# Editing a minibinder against dUTP diphosphatase

The starting design is a helical, 90-residue minibinder set against a dUTP diphosphatase from Clostridiaceae. All structures and binding effects described here come from computation, not measurement.

Target sequence: MKIRIKYFDGAVRLKKIAKGNWIDVYSNKDVFVKEGERAMIPLGFALELPAGWEAHLAPRSSTFKTWGIIQTNSVGVVDDTYIGDEDQWHMPVYCLQSKDEDSSEGKGTWVRKGDKIGQFRIMEVMPSIEFEEVESFGNANRGGFGTTGKN

Starting design: GEERRKKRRKIVRAMLEFFREYLGIEMSPEEMEEQVAGNEEMVLVIIQKMHKHGQTEAIKIILSDPEFKSLLISTAIEKGNIEAFNIIMQ

Here is the predicted structure of the unmutated complex.
């Protein structure tokens, strides 16, 4: 699949690694996030998602450890209408734990340009679904979670 | 199984309610689970914030699963988080 991408000035170029399902994203600006406050971290690119595809943006496993930030819920999903030349992706964040207590900006955390703060994957949008209510599937039970192989 | 899923949902709900009421953050249950999964350090910080806001019932809910409580204690010791350790052990 080929997807058109537009980079803003100085952005780290994205790369899909053959092994992973997720693509790392990087801050395109130095942003100080005060403890207890929100910010929108620019990611330095716009992406022309194909029709019927969406993207899921998430933090990396190290994001909280490194910056003390969490992703806020305005939207973790980027749909196929956010495809304009100036529709730069942002990661919405909240500083839960300061990592830079002695900065001239006060207590908070610096997210620097080039910091690998998040990741995304693309997936096809959910198809139209109609539920059919049944009393039984007729299938054998798999078993419980992580024990004897039962559901 | 089902009982463990009920406990997890209760813990996630307690964190979501705290985030909404005291931090002004709306989050779906799925977003909360994704962010706290494997992030016991984050849960320790959430407990510290809950304690600061007098939310002792929310803390009790998080600590209601003995296995999770033990994991949080181990993490607090490993990371030297004395504040969280003291809150958990009171």
């Amino acid at each position: 699949m080929k997807i058109r991408i537009k980079y803003f000035d100085g952005a780290v170029r994205l790369k899909k690694i053959a092994k992973g399902n997720w693509i790392d994203v990087y801050s395109n600006k130095d942003v100080f996030v005060k403890e207890g406050e929100r910010a929108m971290i620019p990611l330095g690119f716009a992406l022309e998602l194909p029709a019927g595809w969406e993207a899921h943006l998430a933090p990396r496993s190290s994001t909280f450890k490194t910056w003390g930030i969490i992703q806020t819920n305005s939207v973790g999903v980027v749909d196929d209408t956010y495809i304009g030349d100036e529709d730069q992706w942002h990661m919405p964040v909240y500083c839960l734990q300061s990592k830079d207590e002695d900065s001239s900006e006060g207590k908070g955390t610096w997210v620097r340009k080039g910091d690998k703060i998040g990741q995304f994957r693309i997936m096809e949008v959910m198809p139209s679904i109609e539920f059919e209510e049944v009393e039984s599937f007729g299938n054998a039970n798999r078993g419980g979670f992580g024990t004897t192989g039962k559901n | 199984g089902e009982e463990r899923r009920k406990k997890r949902r209760k813990i996630v709900r307690a964190m979501l309610e705290f985030f909404r009421e005291y931090l002004g953050i709306e989050m779906s249950p799925e977003e909360m689970e994704e962010q706290v999964a494997g992030n016991e350090e984050m849960v320790l910080v959430i407990i510290q914030k809950m304690h600061k806001h007098g939310q002792t019932e929310a803390i009790k809910i998080i600590l209601s699963d003995p296995e999770f409580k033990s994991l949080l204690i181990s993490t607090a010791i490993e990371k030297g988080n004395i504040e969280a350790f003291n809150i958990i052990m009171q």

From the binder's first helix, F19 rests on target I70 and L23 on target Y94. In the following loop, I25 lies against target T72 and Y94, while the backbones of G24 and E26 hydrogen-bond to target R38 and N73. In the second helix, E31 meets target N73, and Q35 lies on target P59 and Q71, hydrogen-bonding to the latter's backbone.

The third helix sets M42 against target F64 and I70, and V45 against target F64, L96 and Q97. Its K49 forms a salt bridge with target E35, leans on target L96 and hydrogen-bonds to that residue's backbone.

Each round edits the binder and is compared with the incumbent, the best design so far.

## 1. I25→V, E31→V, K79→E

Should I expect I25→V, E31→V and K79→E to boost binding?

Result: Yes, a boost is predicted, and this becomes the incumbent. V25 keeps target Y94 but releases T72, while V31 trades target N73 for S74 and V75. In the fifth helix, where K79 had no steady partner, E79 forms a salt bridge with target K65. Binder F19 also reaches target L96. Charge pairing and nonpolar packing may both help, but no edit is isolated.

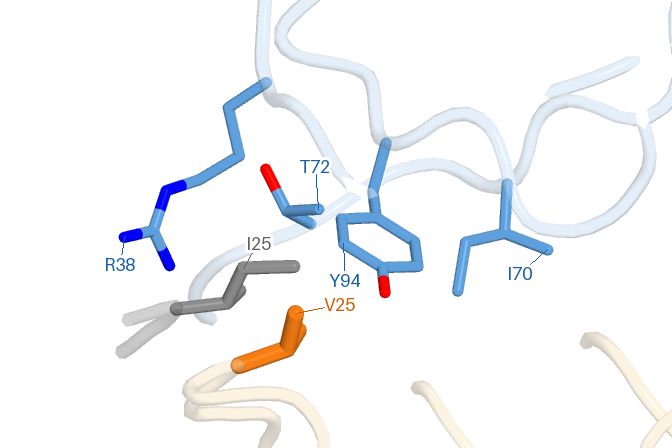
I25→V near target R38, I70, T72 and Y94, with the old side chain gray, the new one orange and target residues blue. These views use one predicted model apiece and draw its polar contacts as dashes; the text counts only contacts that most of the models share.

## 2. E3→R, V25→K, E79→D

How do E3→R, V25→K and E79→D rate: helpful, harmful or neutral?

Result: Very harmful in the prediction, so the incumbent stays. No reliable bound structure emerges. E3 had no steady contact, but V25 lay on target Y94 and E79 paired with target K65. Lysine near target R38 might be repelled, and the shorter aspartate might fall short of K65.

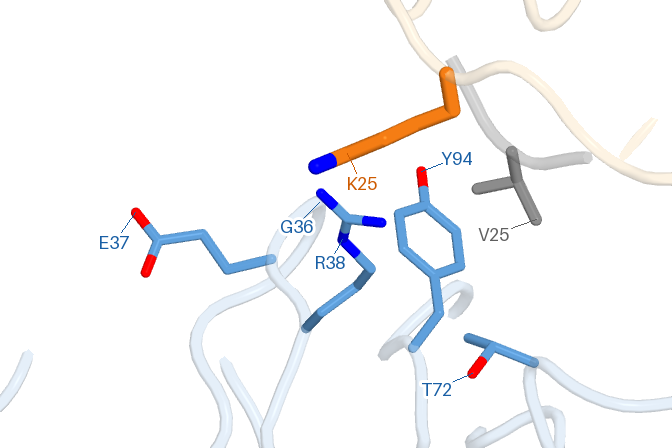
V25→K near target G36, E37, R38, T72 and Y94.

## 3. K6→Y

Does K6→Y make the binder bind the target better?

Result: No, predicted binding stays about the same, and K6 is retained. Neither side chain at this first-helix position holds a contact with the target.

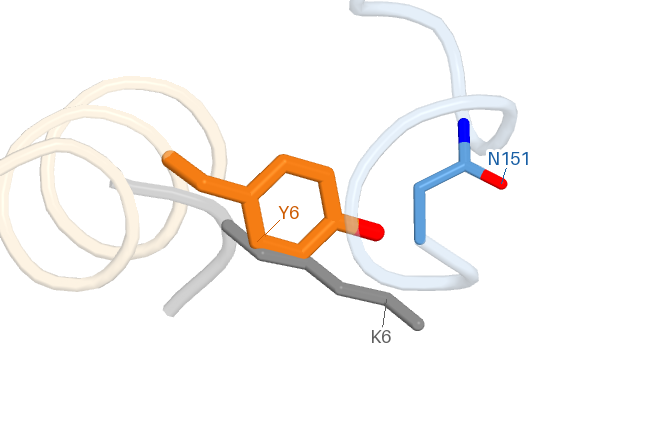
K6→Y with target N151.

## 4. M42→V, K49→Y

Should I expect tighter binding from M42→V and K49→Y?

Result: No, a decline is predicted, and both are dropped. The shorter V42 keeps target F64 but loses I70. Y49 preserves the contacts with target L96 but, being uncharged, forfeits the salt bridge to target E35. Binder E41 gains target F64, while V45 loses target Q97. Either edit could be responsible.

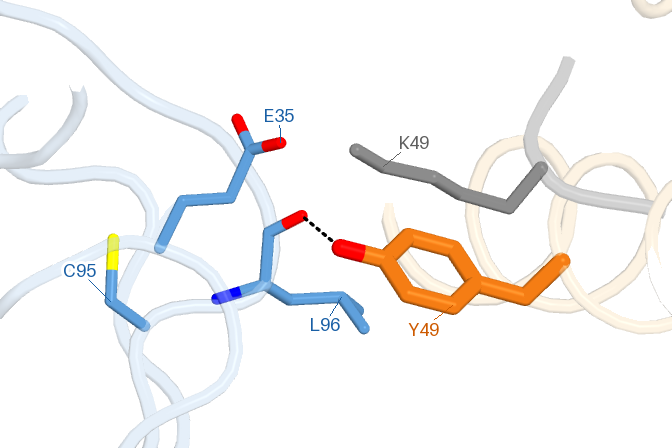
K49→Y near target E35, C95 and L96.

## 5. E26→P

Does E26→P help, hurt or make no difference?

Result: It is predicted to be about neutral and is not kept. In the incumbent's loop, E26 only grazes target N73, and P26 only grazes target R38 and N73, so little seems to be at stake.

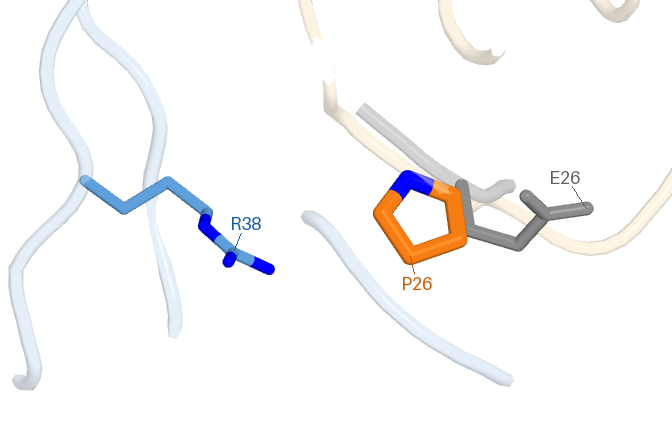
E26→P beside target R38.

## 6. F19→Y, L23→F, M42→R

Do F19→Y, L23→F and M42→R improve the hold on the target?

Result: No, predicted binding is far worse, and the incumbent stands. The variant finds no convincing placement. The original residues covered target I70, L96, Y94 and F64, a largely hydrophobic surface that may not accommodate an added hydroxyl, extra bulk or a charge.

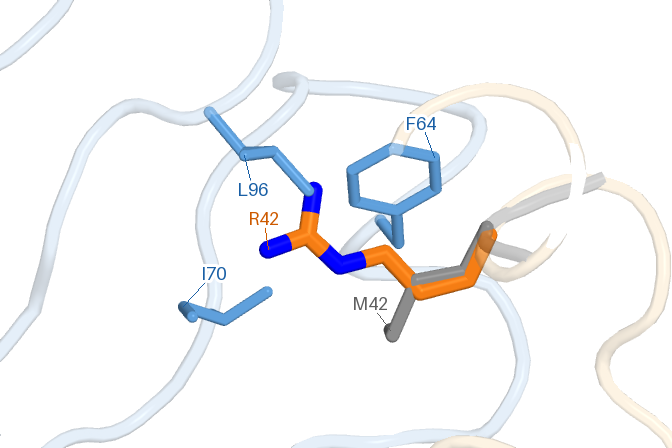
M42→R near target F64, I70 and L96, with the variant laid onto the earlier design's pose.

## 7. V25→E, Q35→E, E79→N

Is a boost likely from V25→E, Q35→E and E79→N?

Result: No, a steep decline is predicted, and none is kept. E25 retains target Y94 and gains a salt bridge with target R38. However, binder Q35 lay on target P59, I70 and Q71, whereas glutamate only brushes P59. It also lacks the amide that can donate a hydrogen bond to Q71's backbone. Neutral N79 loses target K65. These losses apparently outweigh the new bridge.

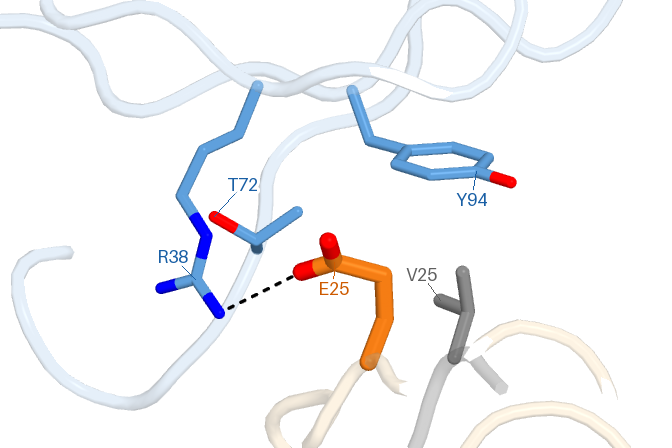
V25→E near target R38, T72 and Y94.

## 8. E34→P

How does E34→P rate: helpful, harmful or neutral?

Result: Helpful in the prediction, making this the incumbent. Neither residue steadily touches the target, so contacts do not explain the gain. Proline restricts the backbone and might favorably reshape the second helix next to binder Q35.

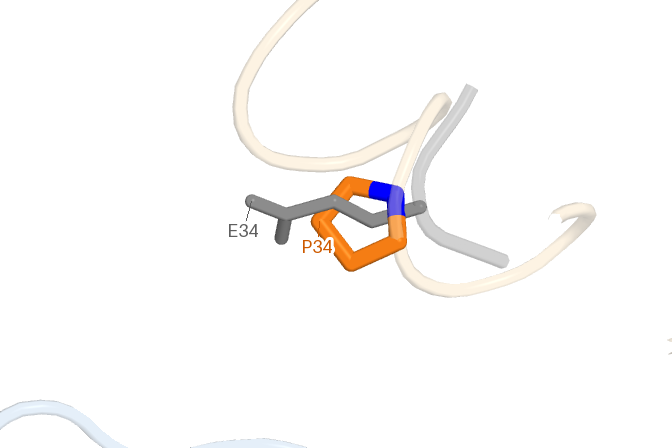
E34→P, with no target residue close enough to draw.

## 9. E26→L, Q35→K, E79→W

Do E26→L, Q35→K and E79→W make the binder bind better?

Result: No, modelled binding is much weaker, and the incumbent remains. Position 26 shifts its faint contact from target N73 to T72, and W79 lies against target K65, which E79 now only skimmed. Binder V25, M27 and V31 gain target R38, Y94 and I70, respectively. K35, though, loses glutamine's hold on target P59 and Q71, a plausible but unisolated cause.

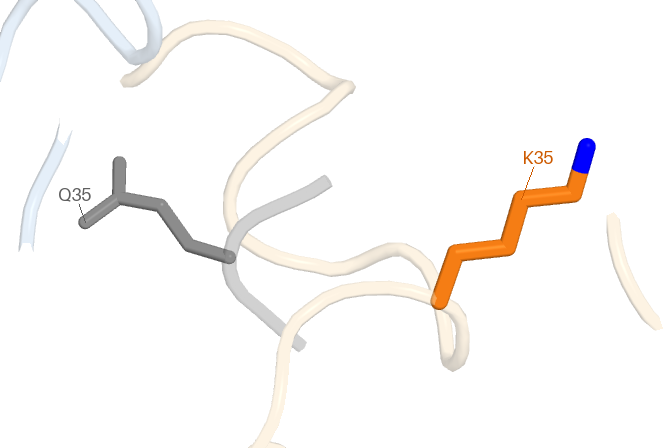
Q35→K, with the old binder laid onto the new pose and no target residue close enough to draw.

## 10. E26→P

With P34 in place, should I expect E26→P to boost binding?

Result: No, little change is predicted, and E26 stays. A glancing contact with target N73 gives way to equally light ones with target R38 and T72.

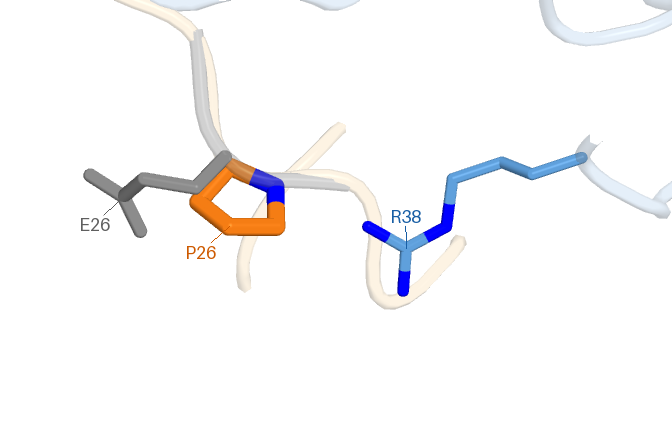
E26→P next to target R38.

## 11. L23→F, Q35→R, M50→L

Are L23→F, Q35→R and M50→L helpful, harmful or neutral?

Result: They are predicted to hurt badly and are discarded. No trustworthy complex is obtained. M50 had no steady partner, but L23 rested on target Y94, and Q35 on target P59 and Q71. The bulkier replacements may not fit those sites.

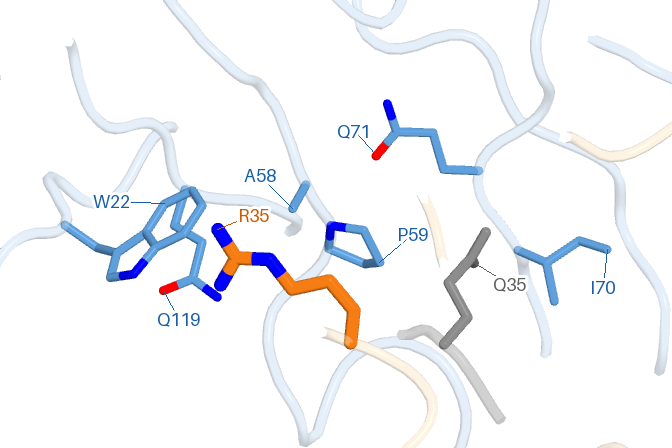
Q35→R near target W22, A58, P59, I70, Q71 and Q119, with the variant laid onto the earlier design's pose.

## 12. M27→L

Does M27→L strengthen binding?

Result: No, predicted binding is worse, so M27 stays. This loop methionine reaches target I70, whereas leucine settles on target T72. A longer, unbranched side chain seems better suited to reaching the hydrophobic surface.

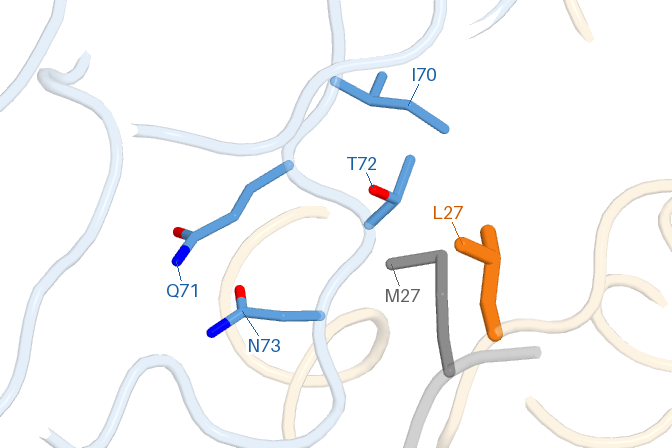
M27→L near target I70, Q71, T72 and N73.

## 13. F19→Y, L23→Y, V25→I

Should I expect a gain from F19→Y, L23→Y and V25→I?

Result: No, a large decline is predicted, and the incumbent holds. The bound arrangement becomes uncertain. F19 covered target I70 and L96, while L23 and V25 shared target Y94. Isoleucine was accommodated in the starting design, so suspicion falls on the tyrosines, though neither is isolated.

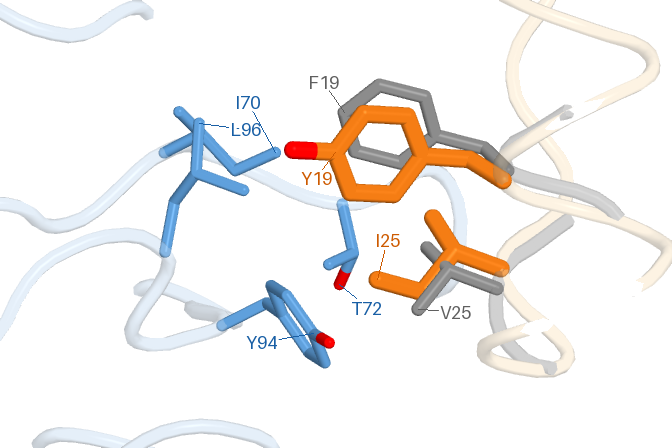
V25→I and F19→Y near target I70, T72, Y94 and L96, with the variant laid onto the earlier design's pose.

## 14. E26→P, M32→L

Do E26→P and M32→L help, hurt or make no difference?

Result: They are predicted to help, and both enter the incumbent. Position 26 swaps a faint touch on target N73 for one on target R38. In the second helix, neither M32 nor L32 has a steady target contact. E26→P alone was neutral, which points to L32 or the combination, but the contacts offer no explanation.

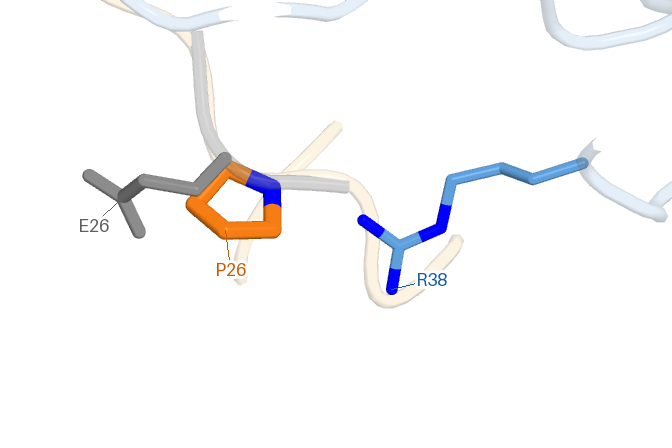
E26→P alongside target R38.

## 15. F19→N

Does F19→N make the binder bind the target better?

Result: No, predicted binding falls sharply, and F19 is retained. Phenylalanine spans target I70 and L96, while the small, polar asparagine holds neither. Binder G24 also loses its backbone hydrogen bond to target R38. This lone edit suggests that the ring anchors the interface and supports the nearby loop.

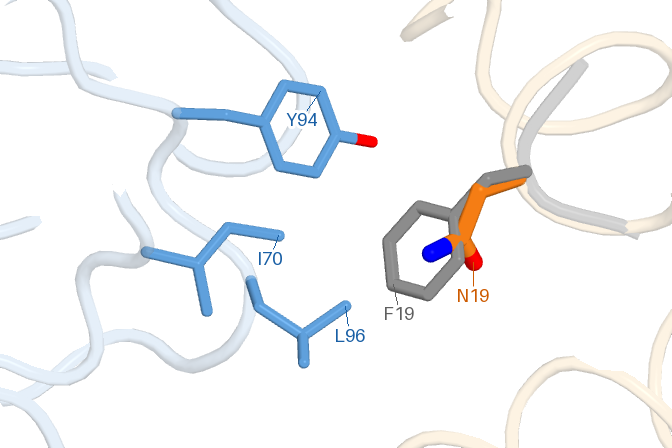
F19→N near target I70, Y94 and L96.

## 16. F19→W, L23→K

Should I expect F19→W and L23→K to boost binding?

Result: No, a major decline is predicted, and neither is kept. The larger W19 retains target I70 but exchanges L96 for Y94, while charged K23 loses leucine's contact with Y94. In the binder's loop, P26 settles on target R38, but V25 loses target T72, and S28 loses its packing and hydrogen bond with target S74. Either edit may displace the loop.

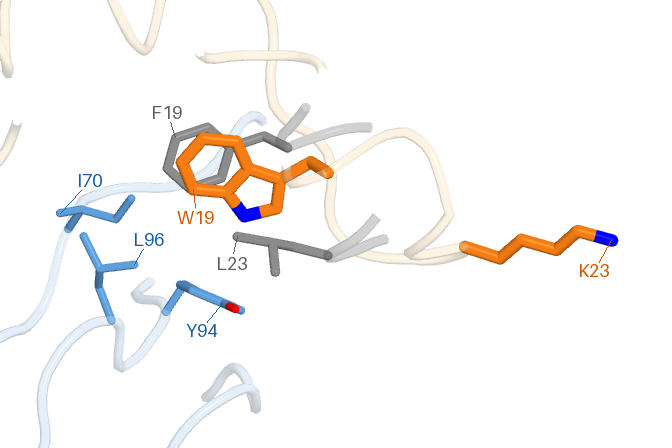
F19→W and L23→K near target I70, Y94 and L96.

## 17. I11→L

How does I11→L rate: helpful, harmful or neutral?

Result: About neutral in the prediction, so I11 stays. Neither side chain at this first-helix position steadily touches the target. Binder V25 picks up target R38 without evident benefit.

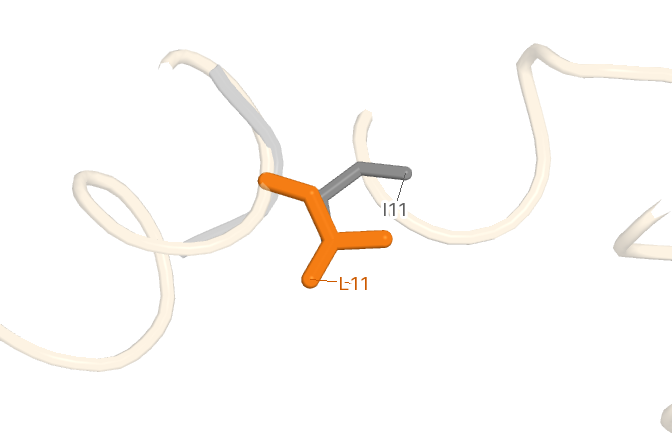
I11→L, with the old binder laid onto the new pose and no target residue close enough to draw.

## What the target wants

The best design comes from round 14 and carries I25→V, E26→P, E31→V, M32→L, E34→P and K79→E. Its interface is modelled with confidence, and its predicted binding is far better than the starting design's.

Final design: GEERRKKRRKIVRAMLEFFREYLGVPMSPEVLEPQVAGNEEMVLVIIQKMHKHGQTEAIKIILSDPEFKSLLISTAIEEGNIEAFNIIMQ

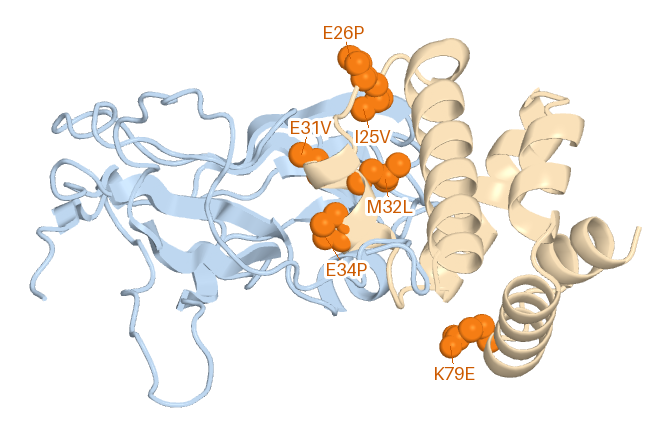
The final complex, with the target pale blue, the binder pale orange and side chains that differ from the start as orange spheres.

The predictions favor well-fitted nonpolar side chains over the target's hydrophobic surface. Binder F19 on target I70 and L96, and M27 on target I70, have support from single edits. Around them, the favored design places L23 and V25 on target Y94, V31 on target S74 and V75, M42 on target F64 and I70, and V45 on target F64 and L96.

Polar partners complete the modelled fit. Binder Q35 hydrogen-bonds to the backbone of target Q71, S28 to that of target S74, and G24's backbone to target R38. Binder K49 pairs with target E35, while E41 and E79 pair with target K65. The predictions also favor P34, and P26 together with L32, though these barely meet the target, if at all.

They disfavor asparagine at binder position 19 and leucine at 27. With less certainty, because the edits came in groups, they also argue against larger rings at 19 or 23, charges at 23, 25, 35 or 42, a shorter side chain at 42, and removing the charge at 49 or 79.